Target, a DUF393 domain-containing protein from Pseudobdellovibrionaceae: MNNMETEQKLKVYYDGLCVLCSKEMDHYKRQKGAELISFLDICAKDFDAAKEGVDPIQVHKIMHVRRTDGGLATRVDAFIEIWNVLPKYNRAAKIAKNPFVRKGLDFGYSMFAKVRPFLPRNKAADDCKNSPYCIR

Starting nanobody (VHH): QVQLVESGGGLVQPRGSLRLSCAASGFTDDIYLMSWYRQAPGKEREMVSTISRSGKLTNYSDSVKGRFTISRDNAKNTVYLHMNSLKPEDTAVYYCNALLGDDSPWGQGTQVTVSS

Co-folded model of the target and the binder:
Amino acid sequence: MNNMETEQKLKVYYDGLCVLCSKEMDHYKRQKGAELISFLDICAKDFDAAKEGVDPIQVHKIMHVRRTDGGLATRVDAFIEIWNVLPKYNRAAKIAKNPFVRKGLDFGYSMFAKVRPFLPRNKAADDCKNSPYCIR
Amino acid sequence: QVQLVESGGGLVQPRGSLRLSCAASGFTDDIYLMSWYRQAPGKEREMVSTISRSGKLTNYSDSVKGRFTISRDNAKNTVYLHMNSLKPEDTAVYYCNALLGDDSPWGQGTQVTVSS
Repeated sequence: MNNMETEQKLKVYYDGLCVLCSKEMDHYKRQKGAELISFLDICAKDFDAAKEGVDPIQVHKIMHVRRTDGGLATRVDAFIEIWNVLPKYNRAAKIAKNPFVRKGLDFGYSMFAKVRPFLPRNKAADDCKNSPYCIR
Repeated sequence: QVQLVESGGGLVQPRGSLRLSCAASGFTDDIYLMSWYRQAPGKEREMVSTISRSGKLTNYSDSVKGRFTISRDNAKNTVYLHMNSLKPEDTAVYYCNALLGDDSPWGQGTQVTVSS
């Protein structure tokens, strides 16, 4: 109905139960330009992977960002999308275009992804039943 | 240096419409974001709407969602705020702001008055 007045924001899908991931997203939320980003906690009770058009398993394994044209960016590309929106990080986005820097970032992300299951998780949340990967 | 000039303000009746313009000049290639803010008498300046350089990303405060639309014309280096369904509560000086790395220049403002 109100298509012309609808906000068009970058959607960032993040794991709210991961302590490190949440702290990184909280840092981005405080930056100038963050008002152009919608941060969606994939562990929230109202999160619906089907409505968001993301794979419910993959969205928990790797970083996903949805562009306004409907395309998905994952892994390092997801962070580059965030950095392009946040002026403080725009230079990092440009540097990441360098093939050697990008190769290093891709390698670093792959190593992080292997370690990520062993990182601390936020156990303060009382209700974890809405996440398919929530450990009871 | 970037200079910002707002225009389009005025007196309007409730439920009326106005279009504000913010023309940017100077080294505009460095602008990341353009925003509209407003300040009513005795109140703090508040964000109204923000638009990215490309025009693809937008944000609105809850008080103006569904009534105001931000847009830009990159050929003219101009950002617009289309204001519809105006209320007396929208009465304020409207300021344009640009974000340029470490600098955030402001325009001089344009008065919008919605009669009560």

The site included the target's E7 to K9 loop, a patch formed by K32, E35 and L36, and V85, P87 and N90. The nanobody met it mainly through CDR2, with help from CDR1, CDR3 and the framework. Numbering is sequential along each chain and follows no antibody scheme. All structures here were computer models, and every effect on binding was predicted from them rather than measured.

## Design 1: Y32F

Y32 in CDR1 rested against target P87 and N90. Modelled in the complex, the Y32F variant was seemingly a stronger binder, and it became the current lead. F32 kept both contacts, suggesting that the ring did the packing and the hydroxyl was dispensable.

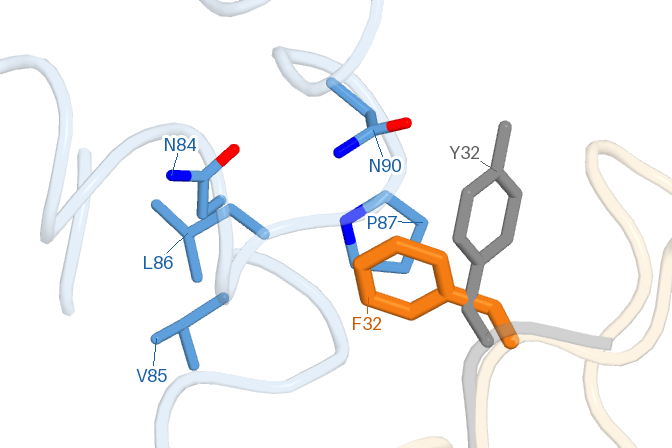
Y32F near target P87 and N90, with the old side chain gray, the new one orange and target residues blue. The close-ups each come from a single predicted structure, whose polar contacts are dashed; some don't hold up in repeat predictions, and the text doesn't count them.

## Design 2: S52G

S52 in CDR2 only grazed target L36. With S52G, predicted binding held steady, so serine stayed. Glycine made the same marginal contact, and the serine side chain probably contributed little.

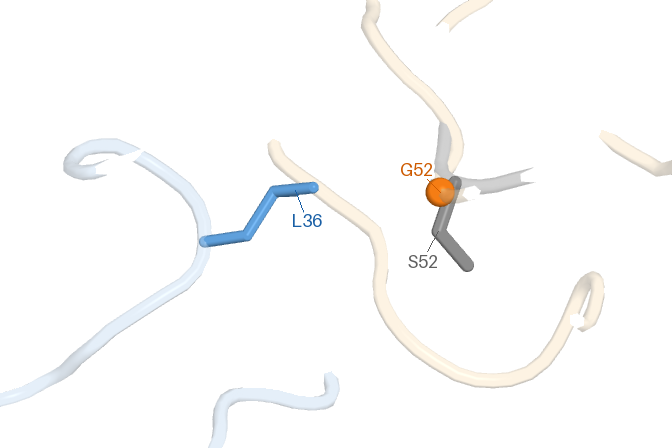
S52G beside target L36.

## Design 3: T58V

T58 in CDR2 paired backbone to backbone with target Q8 and also hydrogen-bonded to that backbone through its side chain. Swapped into the current lead, T58V impaired predicted binding and was dropped. Valine preserved the backbone pairing and packed against Q8. It is about threonine's size but has no hydroxyl, so the lost hydrogen bond was the likely cost.

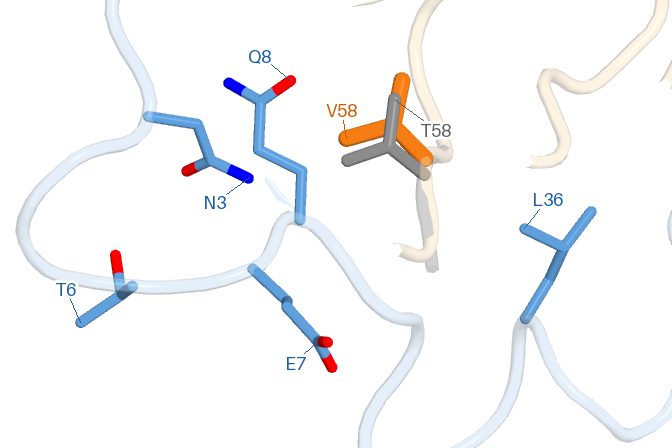
T58V with target E7 and Q8.

## Design 4: L57A

L57 in CDR2 nestled among target K9, L36 and V85. L57A was predicted to be highly detrimental relative to the current lead and was discarded. The variant could not be placed reliably on the target. Presumably a methyl group was too short to fill this largely nonpolar patch.

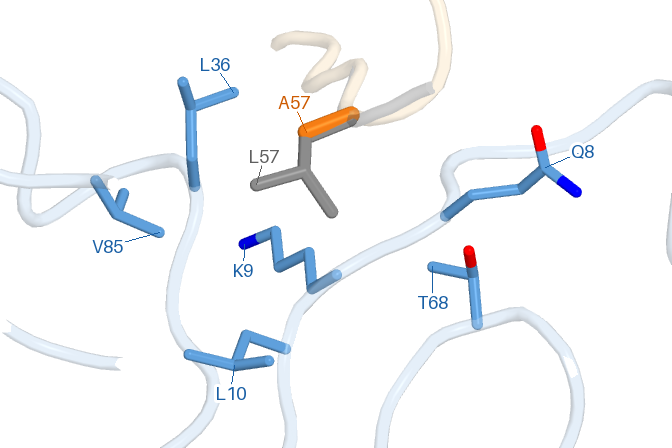
L57A laid onto the earlier design's pose, among target K9, L36 and V85.

## Design 5: F32D, T50Y, T58Y

F32 touched target P87 and N90, T50 in CDR2 lay against target E35 and L36, and T58 hydrogen-bonded to target Q8. The triple mutant performed far worse than the current lead in the prediction and was not kept. No dependable pose emerged. A charge beside proline or crowding by the tyrosines could have been responsible, but no mutation could be singled out.

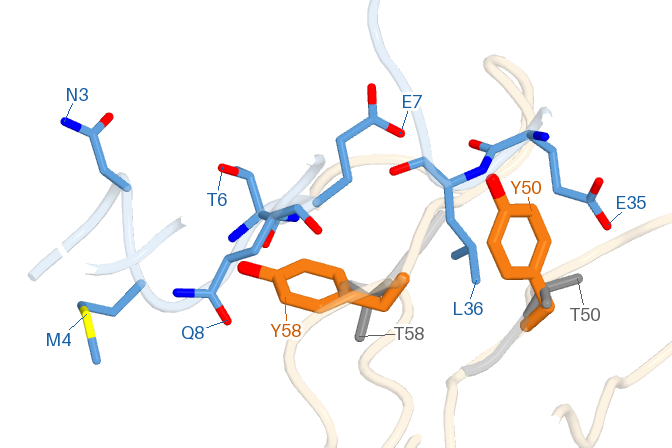
T50Y and T58Y laid onto the earlier design's pose, near target Q8, E35 and L36.

## Design 6: K56W

K56 in CDR2 brushed target Q8 and T68. With K56W in place, predicted binding fell sharply, and lysine stayed. The modelling gave no trustworthy placement. Such light contacts did not explain so large a loss, though a bulky, uncharged ring may have suited this polar edge poorly.

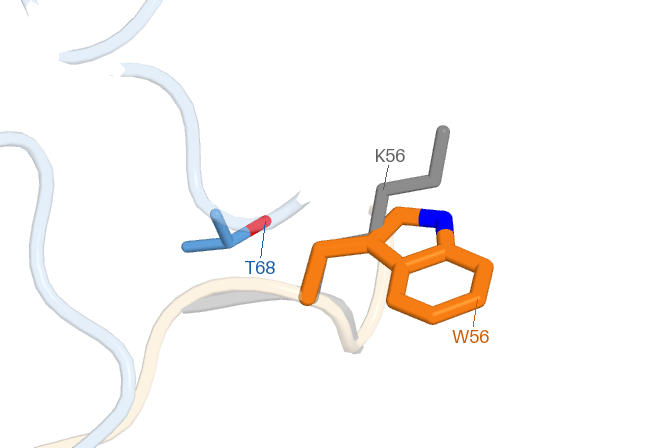
K56W beside target T68.

## Design 7: L99Y

L99 in CDR3 packed against target K32 and P87. The modelled L99Y variant appeared to bind more strongly and became the current lead. Y99 had the same partners, and its flat ring plausibly covered the proline and the lysine's hydrocarbon stem better.

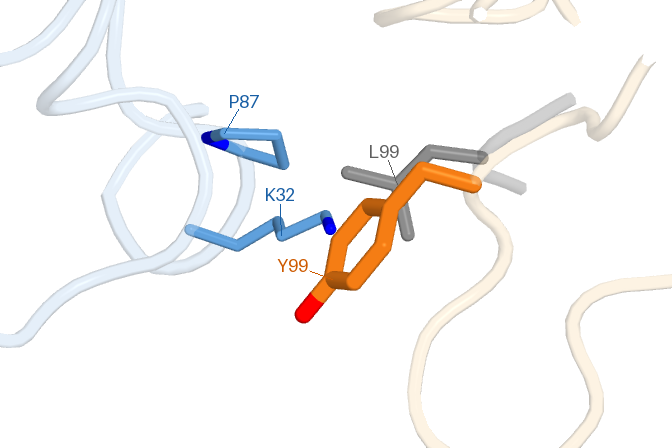
L99Y with target K32 and P87.

## Design 8: L100D

L100 in CDR3 had no consistent contact with the target. With L100D, predicted binding improved, and the mutation was carried forward. D100 had no regular partner either, so contacts did not explain the gain. Aspartate may simply have suited a water-facing loop position better.

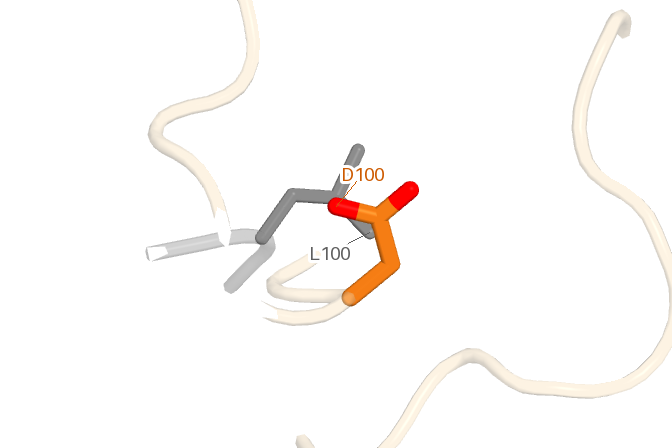
L100D, with no target residue close enough to draw.

## Design 9: K56R

K56 still lay at the fringe of target Q8 and T68. Introduced into the current lead, K56R did not alter predicted binding and was left out. Arginine skimmed the same residues. Set beside K56W, this suggested a preference for a flexible, positive side chain.

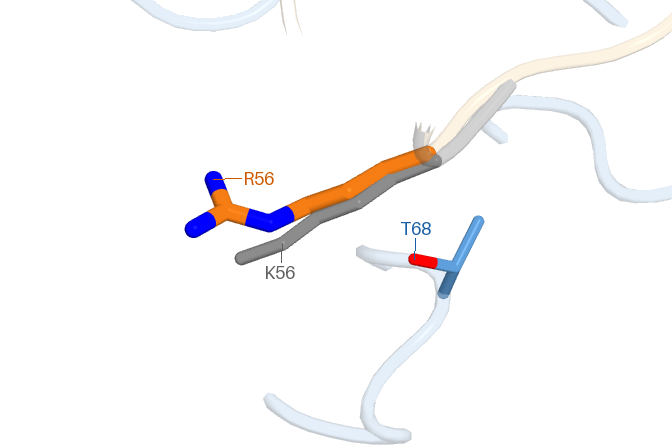
K56R beside target T68.

## Design 10: D29F, T50S, N59A

D29 in CDR1 had no stable target contact. In the current lead's CDR2, T50 touched target E35, while N59 hydrogen-bonded to target K9 and packed against K9 and E35. Together, the mutations were predicted to benefit binding, and all three were kept.

F29 also lacked a steady partner, but S50 hydrogen-bonded to target E35, and A59 sat against E35 and L36. Elsewhere, binder L33, M47 and R53 gained packing with target L36, E35 and N90, respectively. Binder F32 lost target P87 and N90, and L33 lost target K32. Smaller side chains may have let CDR2 settle closer, although no mutation was tested alone.

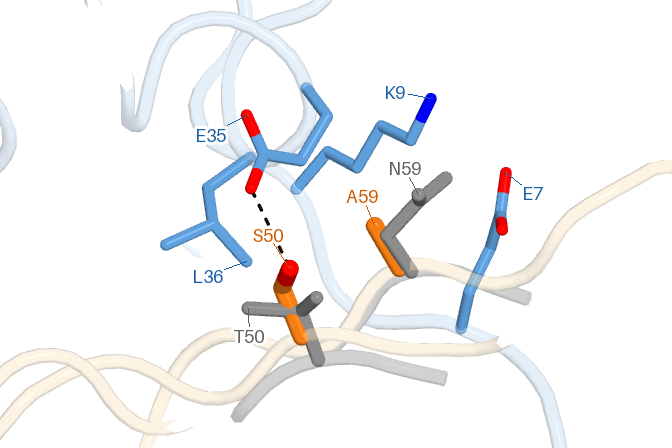
N59A and T50S near target K9, E35 and L36.

## Design 11: R53E, G101N, S104G

R53 in CDR2 packed against and hydrogen-bonded to target N90. In CDR3, the G101 backbone hydrogen-bonded to target K88, and S104 to target K32. This variant's computed performance was far worse than the current lead's, and it was dropped.

E53 merely grazed target N84, N101 grazed target K88, and G104 had no lasting contact. Target K32 also lost its hydrogen bond with binder N97, gaining others with S35 and Y37. The disrupted polar contacts probably mattered, but the blame could not be divided.

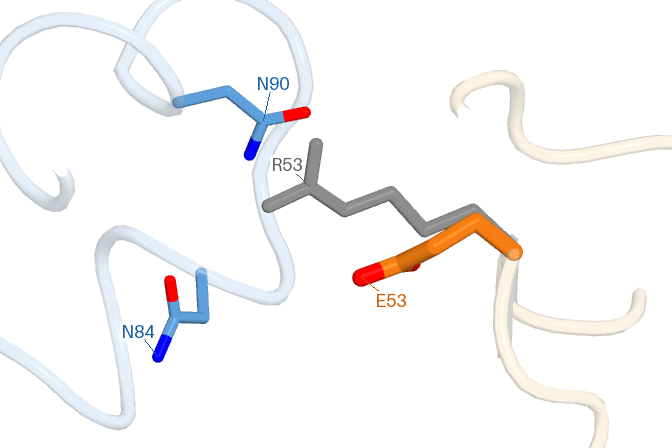
R53E near target N84 and N90.

## Design 12: A59I

A59 sat against target E35 and L36. With A59I in place, predicted binding fell steeply, so alanine stayed. No convincing pose was found. Since asparagine had fitted in earlier designs, the trouble may have been isoleucine's branching near the backbone as much as its size.

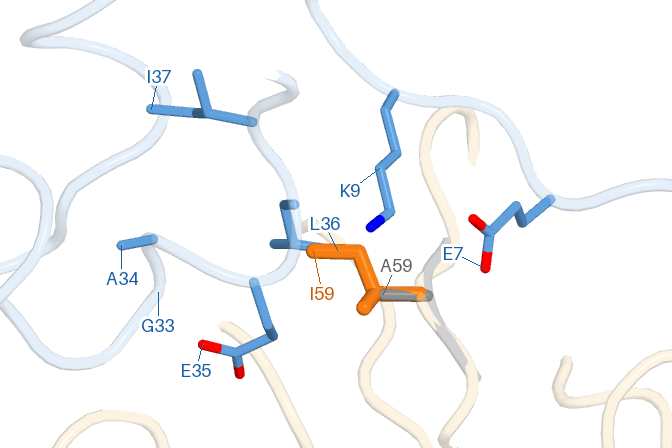
A59I laid onto the earlier design's pose, near target K9, E35 and L36.

## Design 13: R53L

R53 held target N90 through packing and a hydrogen bond. In the modelled complex, R53L looked like a weaker binder and was not adopted. Leucine made only glancing contact with target N84, V85, P87 and N90, while target K32 traded binder S104 for Y37 and D103. Arginine's reach and hydrogen-bonding tip were probably what was missed.

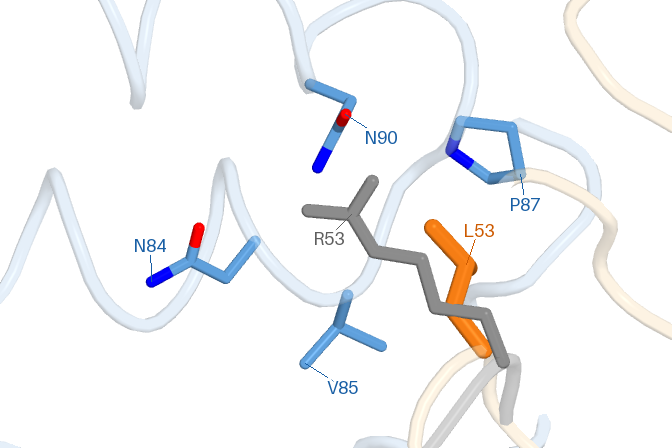
R53L with target N84, V85, P87 and N90.

## Design 14: S104K

S104 hydrogen-bonded to target K32. With S104K, predicted binding held steady, and serine stayed. K104 made no persistent contact, but binder D103 formed a salt bridge with target K32, which may have offset the loss.

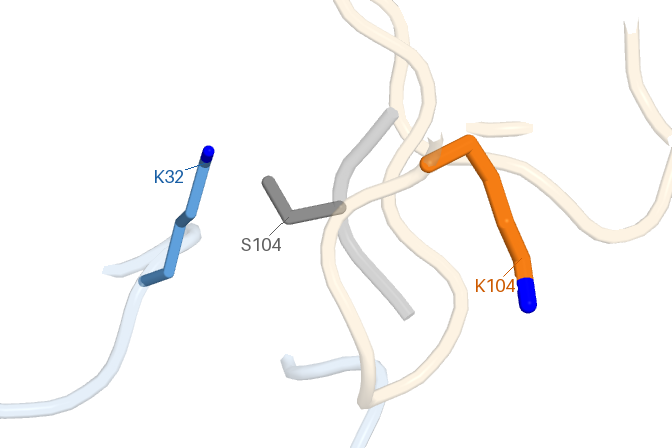
S104K near target K32.

## Design 15: Y99W

Y99 lay against target K32 and P87. Swapping Y99W into the current lead left predicted binding about the same, so tyrosine remained. Tryptophan kept both contacts and added a hydrogen bond to the K32 backbone. Apparently either aromatic side chain supplied what mattered most here.

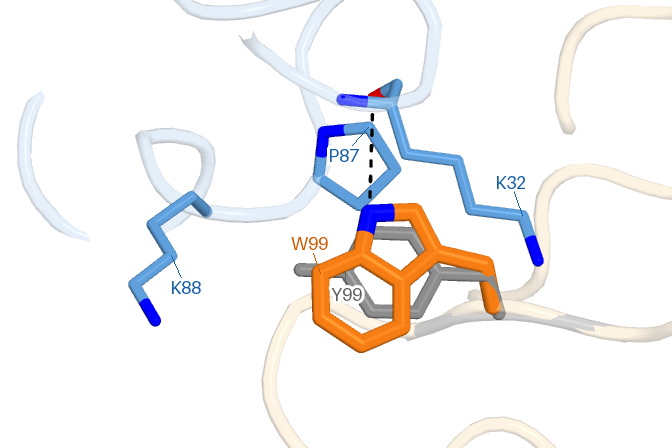
Y99W with target K32, P87 and K88.

## Design 16: L57S

L57 still packed among target K9, L36 and V85. L57S was predicted to be detrimental and was rejected. Serine retained only L36, although the binder's K56 backbone gained a hydrogen bond to target T68. As with alanine, lost nonpolar bulk was the likely cause. The contacts did not explain why alanine, tried in an earlier lead, cost more.

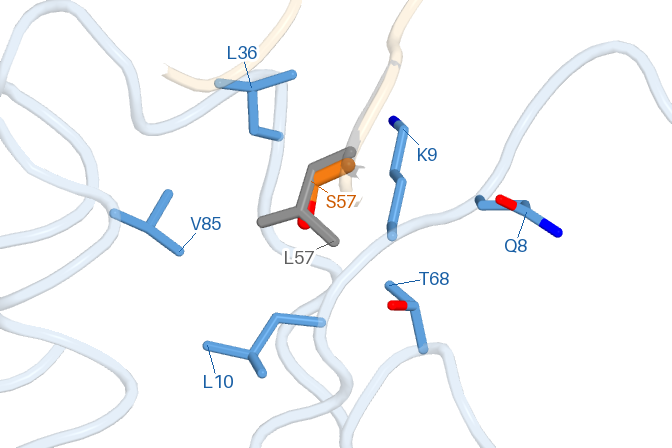
L57S among target K9, L36 and V85.

## The best design and what the target favors

The best design carried D29F, Y32F, T50S, N59A, L99Y and L100D. It was predicted to bind far better than the start, with a confidently modelled interface.

Final sequence: QVQLVESGGGLVQPRGSLRLSCAASGFTFDIFLMSWYRQAPGKEREMVSSISRSGKLTAYSDSVKGRFTISRDNAKNTVYLHMNSLKPEDTAVYYCNAYDGDDSPWGQGTQVTVSS

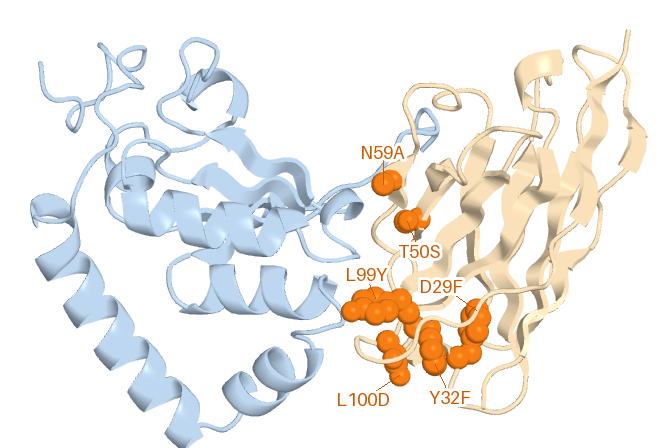
The final complex, with the target pale blue, the binder pale orange and side chains that differ from the start as orange spheres.

The predictions favor an interface built around CDR2. That means leucine at 57 against target K9, L36 and V85, threonine's hydroxyl at 58 for the target Q8 backbone, and a long hydrogen-bond donor at 53 for target N90. Small residues at 50 and 59 appear to suit target E35 and L36, though they arrived together with D29F.

In CDR3, they favor an aromatic at 99 against target K32 and P87, and aspartate over leucine at 100, while 104 is more forgiving. Supporting contacts come from binder L33 on target L36 and P87, M47 on target E35, Y60 and K65 on target E7, N97 on target K32, and the G101 backbone on target K88.

They argue against shrinking binder position 57, removing the hydroxyl at 58, or placing leucine at 53, tryptophan at 56 or isoleucine at 59.